This page covers the SUF system NifU family Fe-S cluster assembly protein from Bacteria, and a 91-residue minibinder designed against it.

Target sequence: MSRNLNQLYQSTILEHNKNPKNFGILNAPTHIAHGKNPLCGDTYTLYLQLDDTDCIVDASFHGDGCAISKSSASLMMDRIIGLNVQDVLSLCESFLKLVTSDASVDREFLGKLKIFEGVKAYPVRVKCATLIWHAAQTALLRSGETVSTENS

Starting design: GKLSRKELLREFGEAYVEALREVIENAEDEEERRLLKEELRLTEENVPNNPKALEFAAEAYAIDGLDEIFEKYASEETRRRMEELIKRILQ

A model of the two together, with the target as the first chain:
Amino acid sequence: MSRNLNQLYQSTILEHNKNPKNFGILNAPTHIAHGKNPLCGDTYTLYLQLDDTDCIVDASFHGDGCAISKSSASLMMDRIIGLNVQDVLSLCESFLKLVTSDASVDREFLGKLKIFEGVKAYPVRVKCATLIWHAAQTALLRSGETVSTENS
Amino acid sequence: GKLSRKELLREFGEAYVEALREVIENAEDEEERRLLKEELRLTEENVPNNPKALEFAAEAYAIDGLDEIFEKYASEETRRRMEELIKRILQ
Repeated sequence: MSRNLNQLYQSTILEHNKNPKNFGILNAPTHIAHGKNPLCGDTYTLYLQLDDTDCIVDASFHGDGCAISKSSASLMMDRIIGLNVQDVLSLCESFLKLVTSDASVDREFLGKLKIFEGVKAYPVRVKCATLIWHAAQTALLRSGETVSTENS
Repeated sequence: GKLSRKELLREFGEAYVEALREVIENAEDEEERRLLKEELRLTEENVPNNPKALEFAAEAYAIDGLDEIFEKYASEETRRRMEELIKRILQ
């Protein structure tokens, strides 16, 4: 069981790092946020297009980062398109709980994202995995701002 | 070679502990130092008890290389040992 999940983690990380989903600049986004992680050197911009009902109809990200941060962002793209803002914020909370604690999380809701649960043993890697999720919260709550995984 | 995978992971964890100590000693940012001290404590616990966490770390570094903070503040000897052990773990 755990060996199979570790192998899936490796292959999924490599695939999404090589071929990230929705990597690029989105024309005329409704919401935008910038994220930085000085410990890993990650820097990304998240672009969101919301419709009049507060549903994510398109999303993209662009920048540079480590394999963990890029794959986390790529997987987030697959999960948030089609969700309303409330569901995106709930997903962010569930993902952050998954990688920062041993608390119970809805693993069906997380889907493939559960492959990141091992990062919680490494607080520096938590910053890599969570950067884009913090950017999503910032984009939805304070569009145009920069979020840093350091306290700033 | 002569070391089992479990023993290689333990030696990698020990090298990682040494690298974290070197970086912490030289880190300029207080919040960065705090996070590194937390990771050091967890890594020290993982060395005897959690080879999967050590394997995860070794695999991440094999993909991305060592973080810039290790390139900047860890000794060349410590970085080379980590890289050698990572290579052996992934053979």

The structures and binding effects described here are all computed predictions; nothing was measured.

## Step 1: Y16E, L54H, E59L

Y16 sat in the binder's helix 1, and L54 and E59 in its helix 3. The replacements put an acid in place of an aromatic ring, a polar ring in place of an aliphatic chain, and an aliphatic chain in place of an acid. The starting design had no reliable predicted placement on the target, so none of the three old residues could be assigned a contact.

The variant ranked lower than the starting design in silico, and the replacements were dropped. It had no dependable placement either, so contacts cannot explain the result.

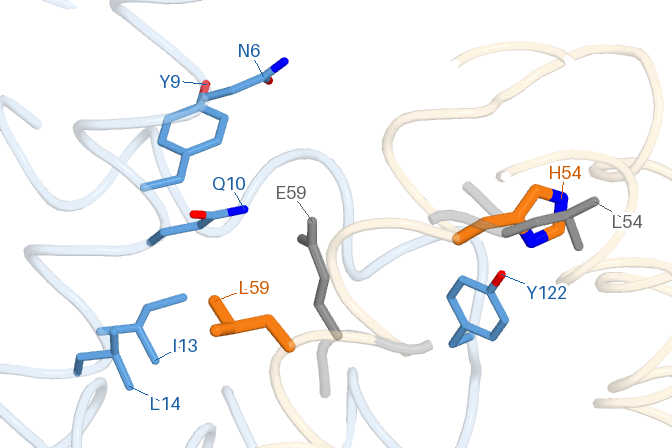
Close-up of E59L and L54H, with the old side chains in gray, the new ones in orange and the target's N6, Y9, Q10, I13, L14 and Y122 in blue. These views use one predicted model apiece and draw its polar contacts as dashes; the text counts only contacts that most of the models share.

## Step 2: E55S, A60V

Both positions are in helix 3. E55S swapped a charged side chain for a small polar one, and A60V enlarged a small nonpolar one. The old residues still had no contacts that could be read with confidence.

The predicted affinity rose by a large margin, and both replacements were carried forward. The complex now had a confident predicted placement, in which V60 lay against the target's I68 while S55 made no lasting contact. Valine offers more nonpolar surface than alanine, which probably suits an isoleucine neighbor, but the two replacements were not tested apart.

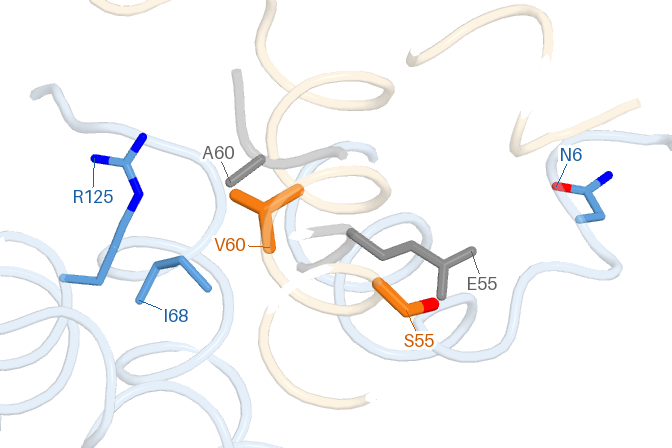
Close-up of A60V and E55S, with the target's N6, I68 and R125 drawn.

## Step 3: L54M, S55E, A57G

All three are again in helix 3. The backbone of L54 hydrogen-bonded to the target's Y122, A57 packed against that same tyrosine, and S55 touched nothing steadily. S55E restored the glutamate of the starting design.

This variant outperformed the best design so far in silico, and all three replacements were kept. Yet the listed contacts became thinner: M54 and G57 only grazed Y122, the neighboring A53 no longer packed on it, and E55 remained without a steady partner. The contacts therefore do not explain the gain, and it cannot be assigned to any one replacement.

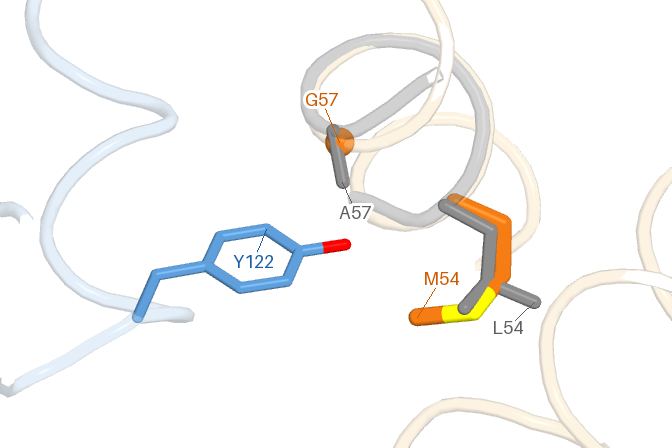
Close-up of A57G and L54M, with the target's Y122 drawn.

## Step 4: E38Y, L42Y, A62E

E38 and L42, in helix 2, both packed on the target's P123. A62, in helix 3, had no steady contact. The step placed tyrosines at the first two positions and an acid at the third.

The variant was computed to be strongly unfavorable and was not kept. Its placement was too uncertain for new contacts to be read. Two bulky rings may have been hard to fit beside P123, though A62E could also have contributed.

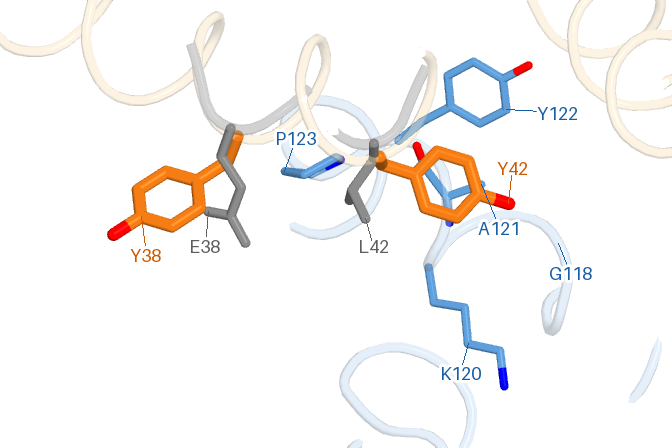
Close-up of L42Y and E38Y, the variant laid onto the earlier design's pose, with the target's G118, K120, A121, Y122 and P123 drawn.

## Step 5: F56T, V60R, I63W

These helix 3 residues formed a nonpolar row. F56 packed on the target's G118, V119 and Y122, V60 on I68, and I63 on I13 and L14. The replacements were a small polar residue, a positive charge and a larger aromatic ring.

The modelled interaction became much weaker, and the best design so far stood. No trustworthy placement remained. A likely reason is the loss of nonpolar character at 56 and 60, where the target side is largely nonpolar, but the effects cannot be separated.

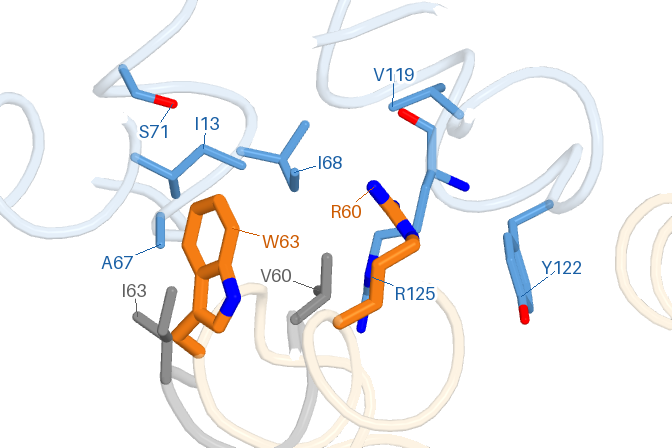
Close-up of I63W and V60R, the variant laid onto the earlier design's pose, with the target's I13, A67, I68, S71, V119, Y122 and R125 drawn.

## Step 6: D64A

D64, near the end of helix 3, packed on the target's C66 and A67, and its side chain hydrogen-bonded to the backbone of A67. Alanine was tried there alone.

Predicted affinity fell sharply, so D64 stayed. The variant had no confident placement. Because this was the only replacement, the loss belongs to it: alanine has no polar group with which to make the aspartate's hydrogen bond, which probably matters here.

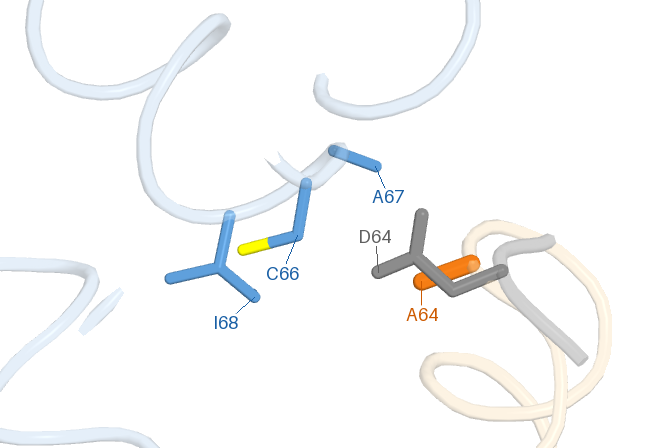
Close-up of D64A, the variant laid onto the earlier design's pose, with the target's C66, A67 and I68 drawn.

## Step 7: Y16F, K52I, E59D

Y16, in helix 1, packed on the target's Y122. In helix 3, K52 made only slight contact with Y9, and E59 packed on Q10. The replacements removed a hydroxyl, removed a positive charge and shortened an acid.

The set underperformed the best design so far by a wide margin in silico and was abandoned. With no dependable placement, the cause stays open. One possibility is that aspartate, though it keeps the charge, is too short to replace E59 at Q10.

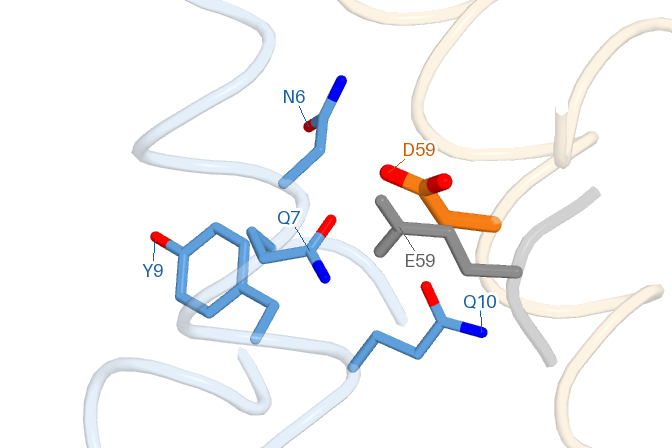
Close-up of E59D, the variant laid onto the earlier design's pose, with the target's N6, Q7, Y9 and Q10 drawn.

## Step 8: E55V, E59R, D64E

All three are in helix 3. E55 had no steady contact, E59 packed on the target's Q10, and D64 packed on C66 and A67 while its side chain hydrogen-bonded to the backbone of A67. E59R reversed a charge, whereas D64E kept the charge on a longer side chain.

The result ranked far lower by prediction, and nothing was carried forward. The new contacts could not be resolved. The extra length of glutamate may not suit the place D64 occupied, but E59R is an equally plausible culprit.

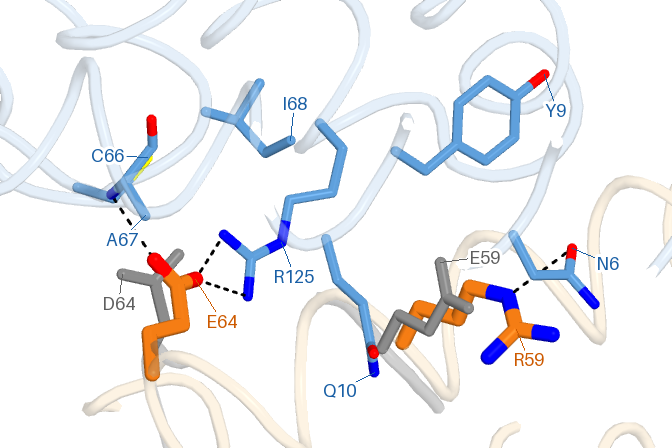
Close-up of D64E and E59R, with the target's N6, Y9, Q10, C66, A67, I68 and R125 drawn.

## Step 9: A53T, D64Y

The backbone of A53, in helix 3, hydrogen-bonded to the target's Y122. D64 had the same contacts with C66 and A67 as before. Threonine is slightly larger than alanine and polar; tyrosine is much larger than aspartate and uncharged.

The pair was computed to be strongly unfavorable, and the best design so far was unchanged. Again no confident placement emerged. Tyrosine's bulk and lack of charge make it a poor stand-in for D64, which is a likely reason, although A53T was not tested separately.

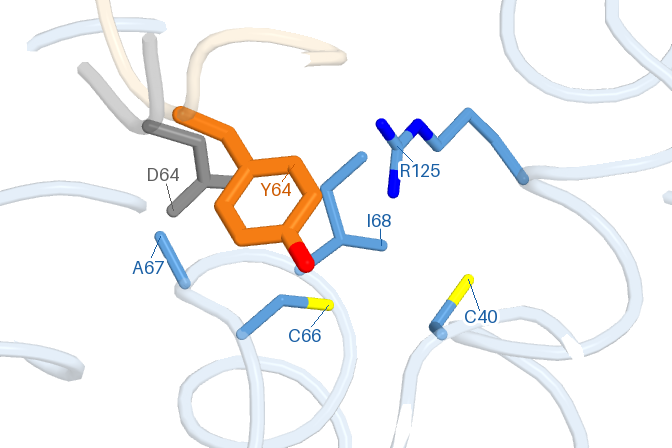
Close-up of D64Y, with the target's C40, C66, A67, I68 and R125 drawn.

## Step 10: N46Q, M54E, E59A

N46, in helix 2, lightly touched the target's A121. In helix 3, M54 lightly touched Y122, and E59 packed on Q10. The step lengthened an amide, introduced an acid and cut a long acid back to a methyl group.

The modelled interaction weakened greatly, and all three were rejected. The variant's contacts could not be trusted. Alanine is too small to reach as E59 does, which may have cost the packing on Q10; the other two changes could also have played a part.

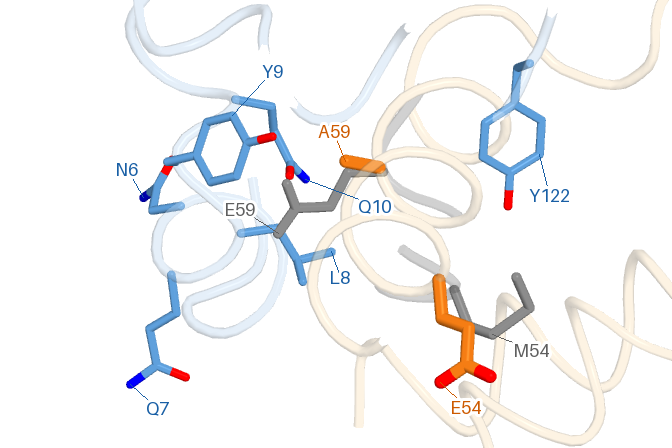
Close-up of E59A and M54E, with the target's N6, Q7, L8, Y9, Q10 and Y122 drawn.

## Step 11: A53M, D67N

A53's backbone hydrogen-bonded to the target's Y122. D67, in the loop after helix 3, formed a salt bridge with R125. Here a long nonpolar side chain replaced a small one, and a neutral amide replaced an acid.

The variant ranked lower in silico, and neither replacement was kept. M53 retained the backbone hydrogen bond and packed on G118 and A121, F56 gained packing on Y9, and the backbone of G65 hydrogen-bonded to R125. Against that, N67 only brushed C40, V124 and R125, and the binder's R34 came close to the like-charged K127. Loss of the salt bridge, which neutral asparagine cannot form, is the likeliest reason.

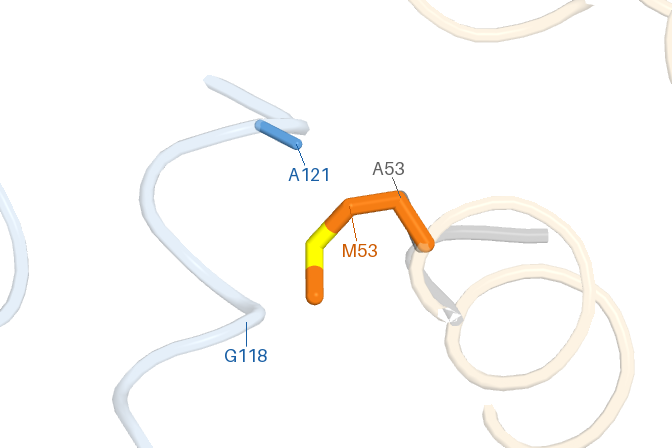
Close-up of A53M, with the target's G118 and A121 drawn.

## Step 12: E32I

E32, in helix 2, packed on the target's L39. Isoleucine was tried there alone, trading a charge for a branched nonpolar chain.

Predicted affinity rose, and I32 was carried forward. It still packed on L39, and F56 gained contacts with I13 and I68. An uncharged aliphatic side chain is probably a better match for leucine than a glutamate is.

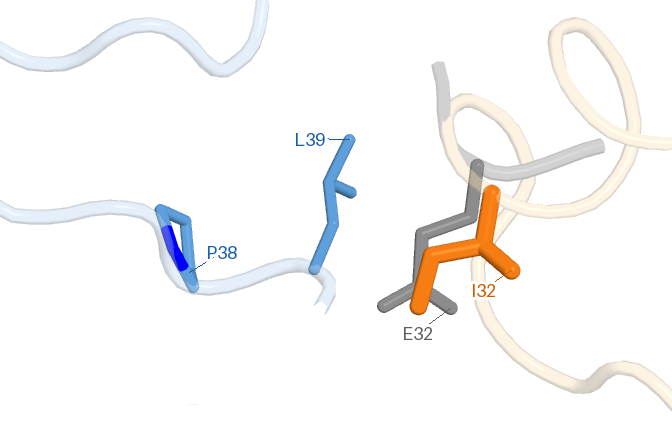
Close-up of E32I, with the target's P38 and L39 drawn.

## Step 13: L42I, N46P, F56V

In helix 2, L42 packed on the target's A121 and P123, and N46 lightly touched A121. In helix 3, F56 packed on Q10, I13, I68, G118, V119 and Y122. The replacements were a reshaped aliphatic chain, a proline and a smaller aliphatic residue.

The set fell far behind the best design so far in silico and was discarded. No reliable placement was left to inspect. Valine is too small to cover everything F56 touched, a plausible cause, but the proline within a helix may be just as much to blame.

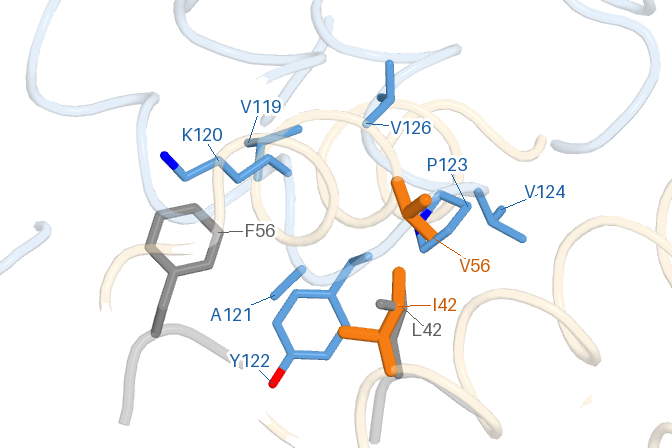
Close-up of F56V and L42I, the variant laid onto the earlier design's pose, with the target's V119, K120, A121, Y122, P123, V124 and V126 drawn.

## Step 14: A53M, D67Y, L90E

A53's backbone hydrogen-bonded to the target's Y122, D67 formed a salt bridge with R125, and L90, in helix 5, lightly touched R3 and L8. A53M was tried again, now with an aromatic ring at 67 and an acid at 90.

The combination was computed to be much less favorable and was not kept. M53 packed on G118 and A121 and kept its backbone hydrogen bond, Y67 packed on V124 and R125, and D64 and V60 each gained a contact. But F56 lost I13 and I68, E90 held no steady contact, and uncharged Y67 could not replace the salt bridge, which may account for part of the drop.

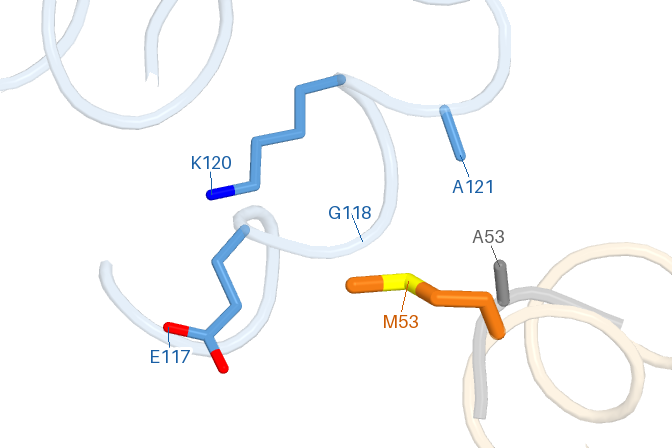
Close-up of A53M, with the target's E117, G118, K120 and A121 drawn.

## Step 15: N46D

N46 made its usual light contact with the target's A121. Aspartate, nearly the same size but negatively charged, replaced it alone.

Predicted affinity dropped steeply, and N46 was retained. D46 touched A121 just as lightly, so the contacts do not explain so large a fall. The added charge is the obvious suspect, but no more than that.

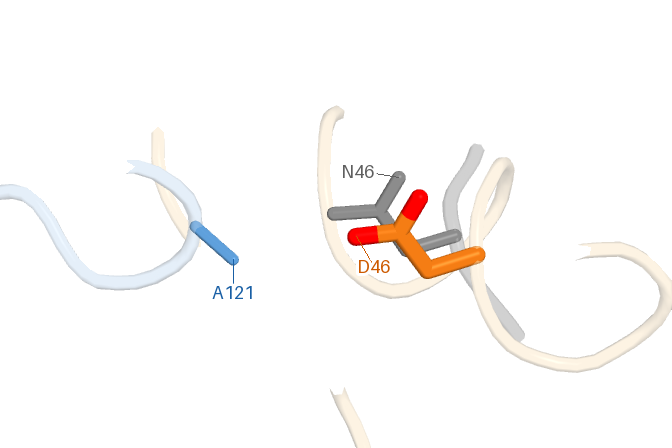
Close-up of N46D, with the target's A121 drawn.

## Step 16: E39D, F56L

E39, in helix 2, packed on the target's Y122, P123 and V124, and its side chain hydrogen-bonded to the backbone of V124. F56 packed on Q10, I13, I68, G118, V119 and Y122. One replacement shortened an acid; the other exchanged an aromatic ring for an aliphatic chain.

The pair ranked far lower by prediction, and neither was adopted. There was no confident placement to compare. Leucine lacks the flat aromatic surface of F56 and aspartate is shorter than E39, so either change could have been costly.

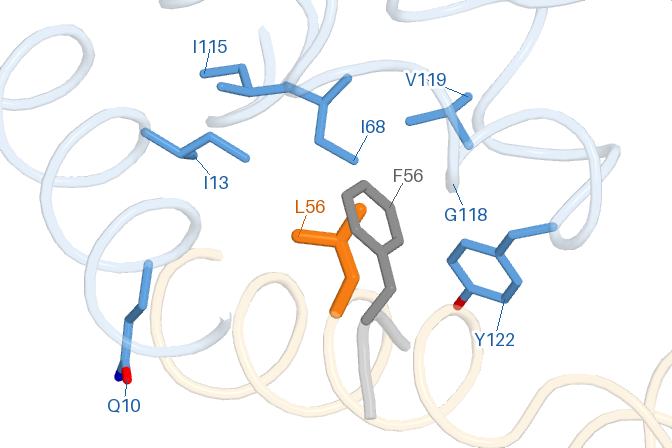
Close-up of F56L, with the target's Q10, I13, I68, I115, G118, V119 and Y122 drawn.

## The overall best design

The design from step 12 remained the best. It differs from the starting design by E32I, L54M, A57G and A60V, and is predicted to bind far better.

Final design: GKLSRKELLREFGEAYVEALREVIENAEDEEIRRLLKEELRLTEENVPNNPKAMEFGAEVYAIDGLDEIFEKYASEETRRRMEELIKRILQ

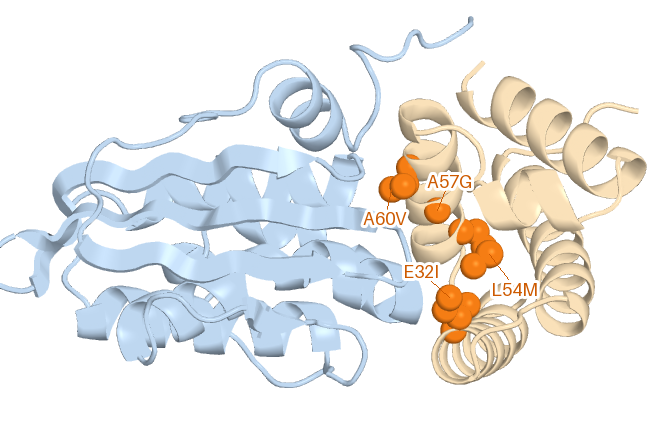
The whole final complex, with the target in pale blue, the binder in pale orange and the side chains that differ from the start as orange spheres.

## What this target wants from a binder

The predictions favor a nonpolar core on helix 3. F56 is its center, reaching the target's Q10, I13, I68, G118, V119 and Y122; threonine, valine and leucine there all appeared in losing sets, though never alone. V60 against I68 and I63 against I13 and L14 extend the core. A charge at 60 is best avoided, although V60R was tested only in company.

Around that core, acids of particular lengths appear to matter. D64 has the clearest support: alanine alone was heavily penalized, and glutamate and tyrosine also appeared in losing sets. In the final model it hydrogen-bonds to the backbone of A67 and forms a salt bridge with R125. E59 hydrogen-bonds to the backbone of Y9 and Q10, and none of its four substitutes was in a winning set. E39 probably needs its full length to reach V124. D67 pairs with R125, but its substitutes were tested only alongside A53M, so the blame is shared.

On helix 2, a nonpolar residue at 32 suits L39, a gain seen in isolation. L42 packs on A121 and P123, where tyrosine and isoleucine both came in losing sets. N46 is best left alone: aspartate by itself was costly for reasons the contacts do not show.

Finally, more contacts did not always mean a better prediction. A53M added packing in two losing variants, while step 3 improved the prediction as its listed contacts thinned.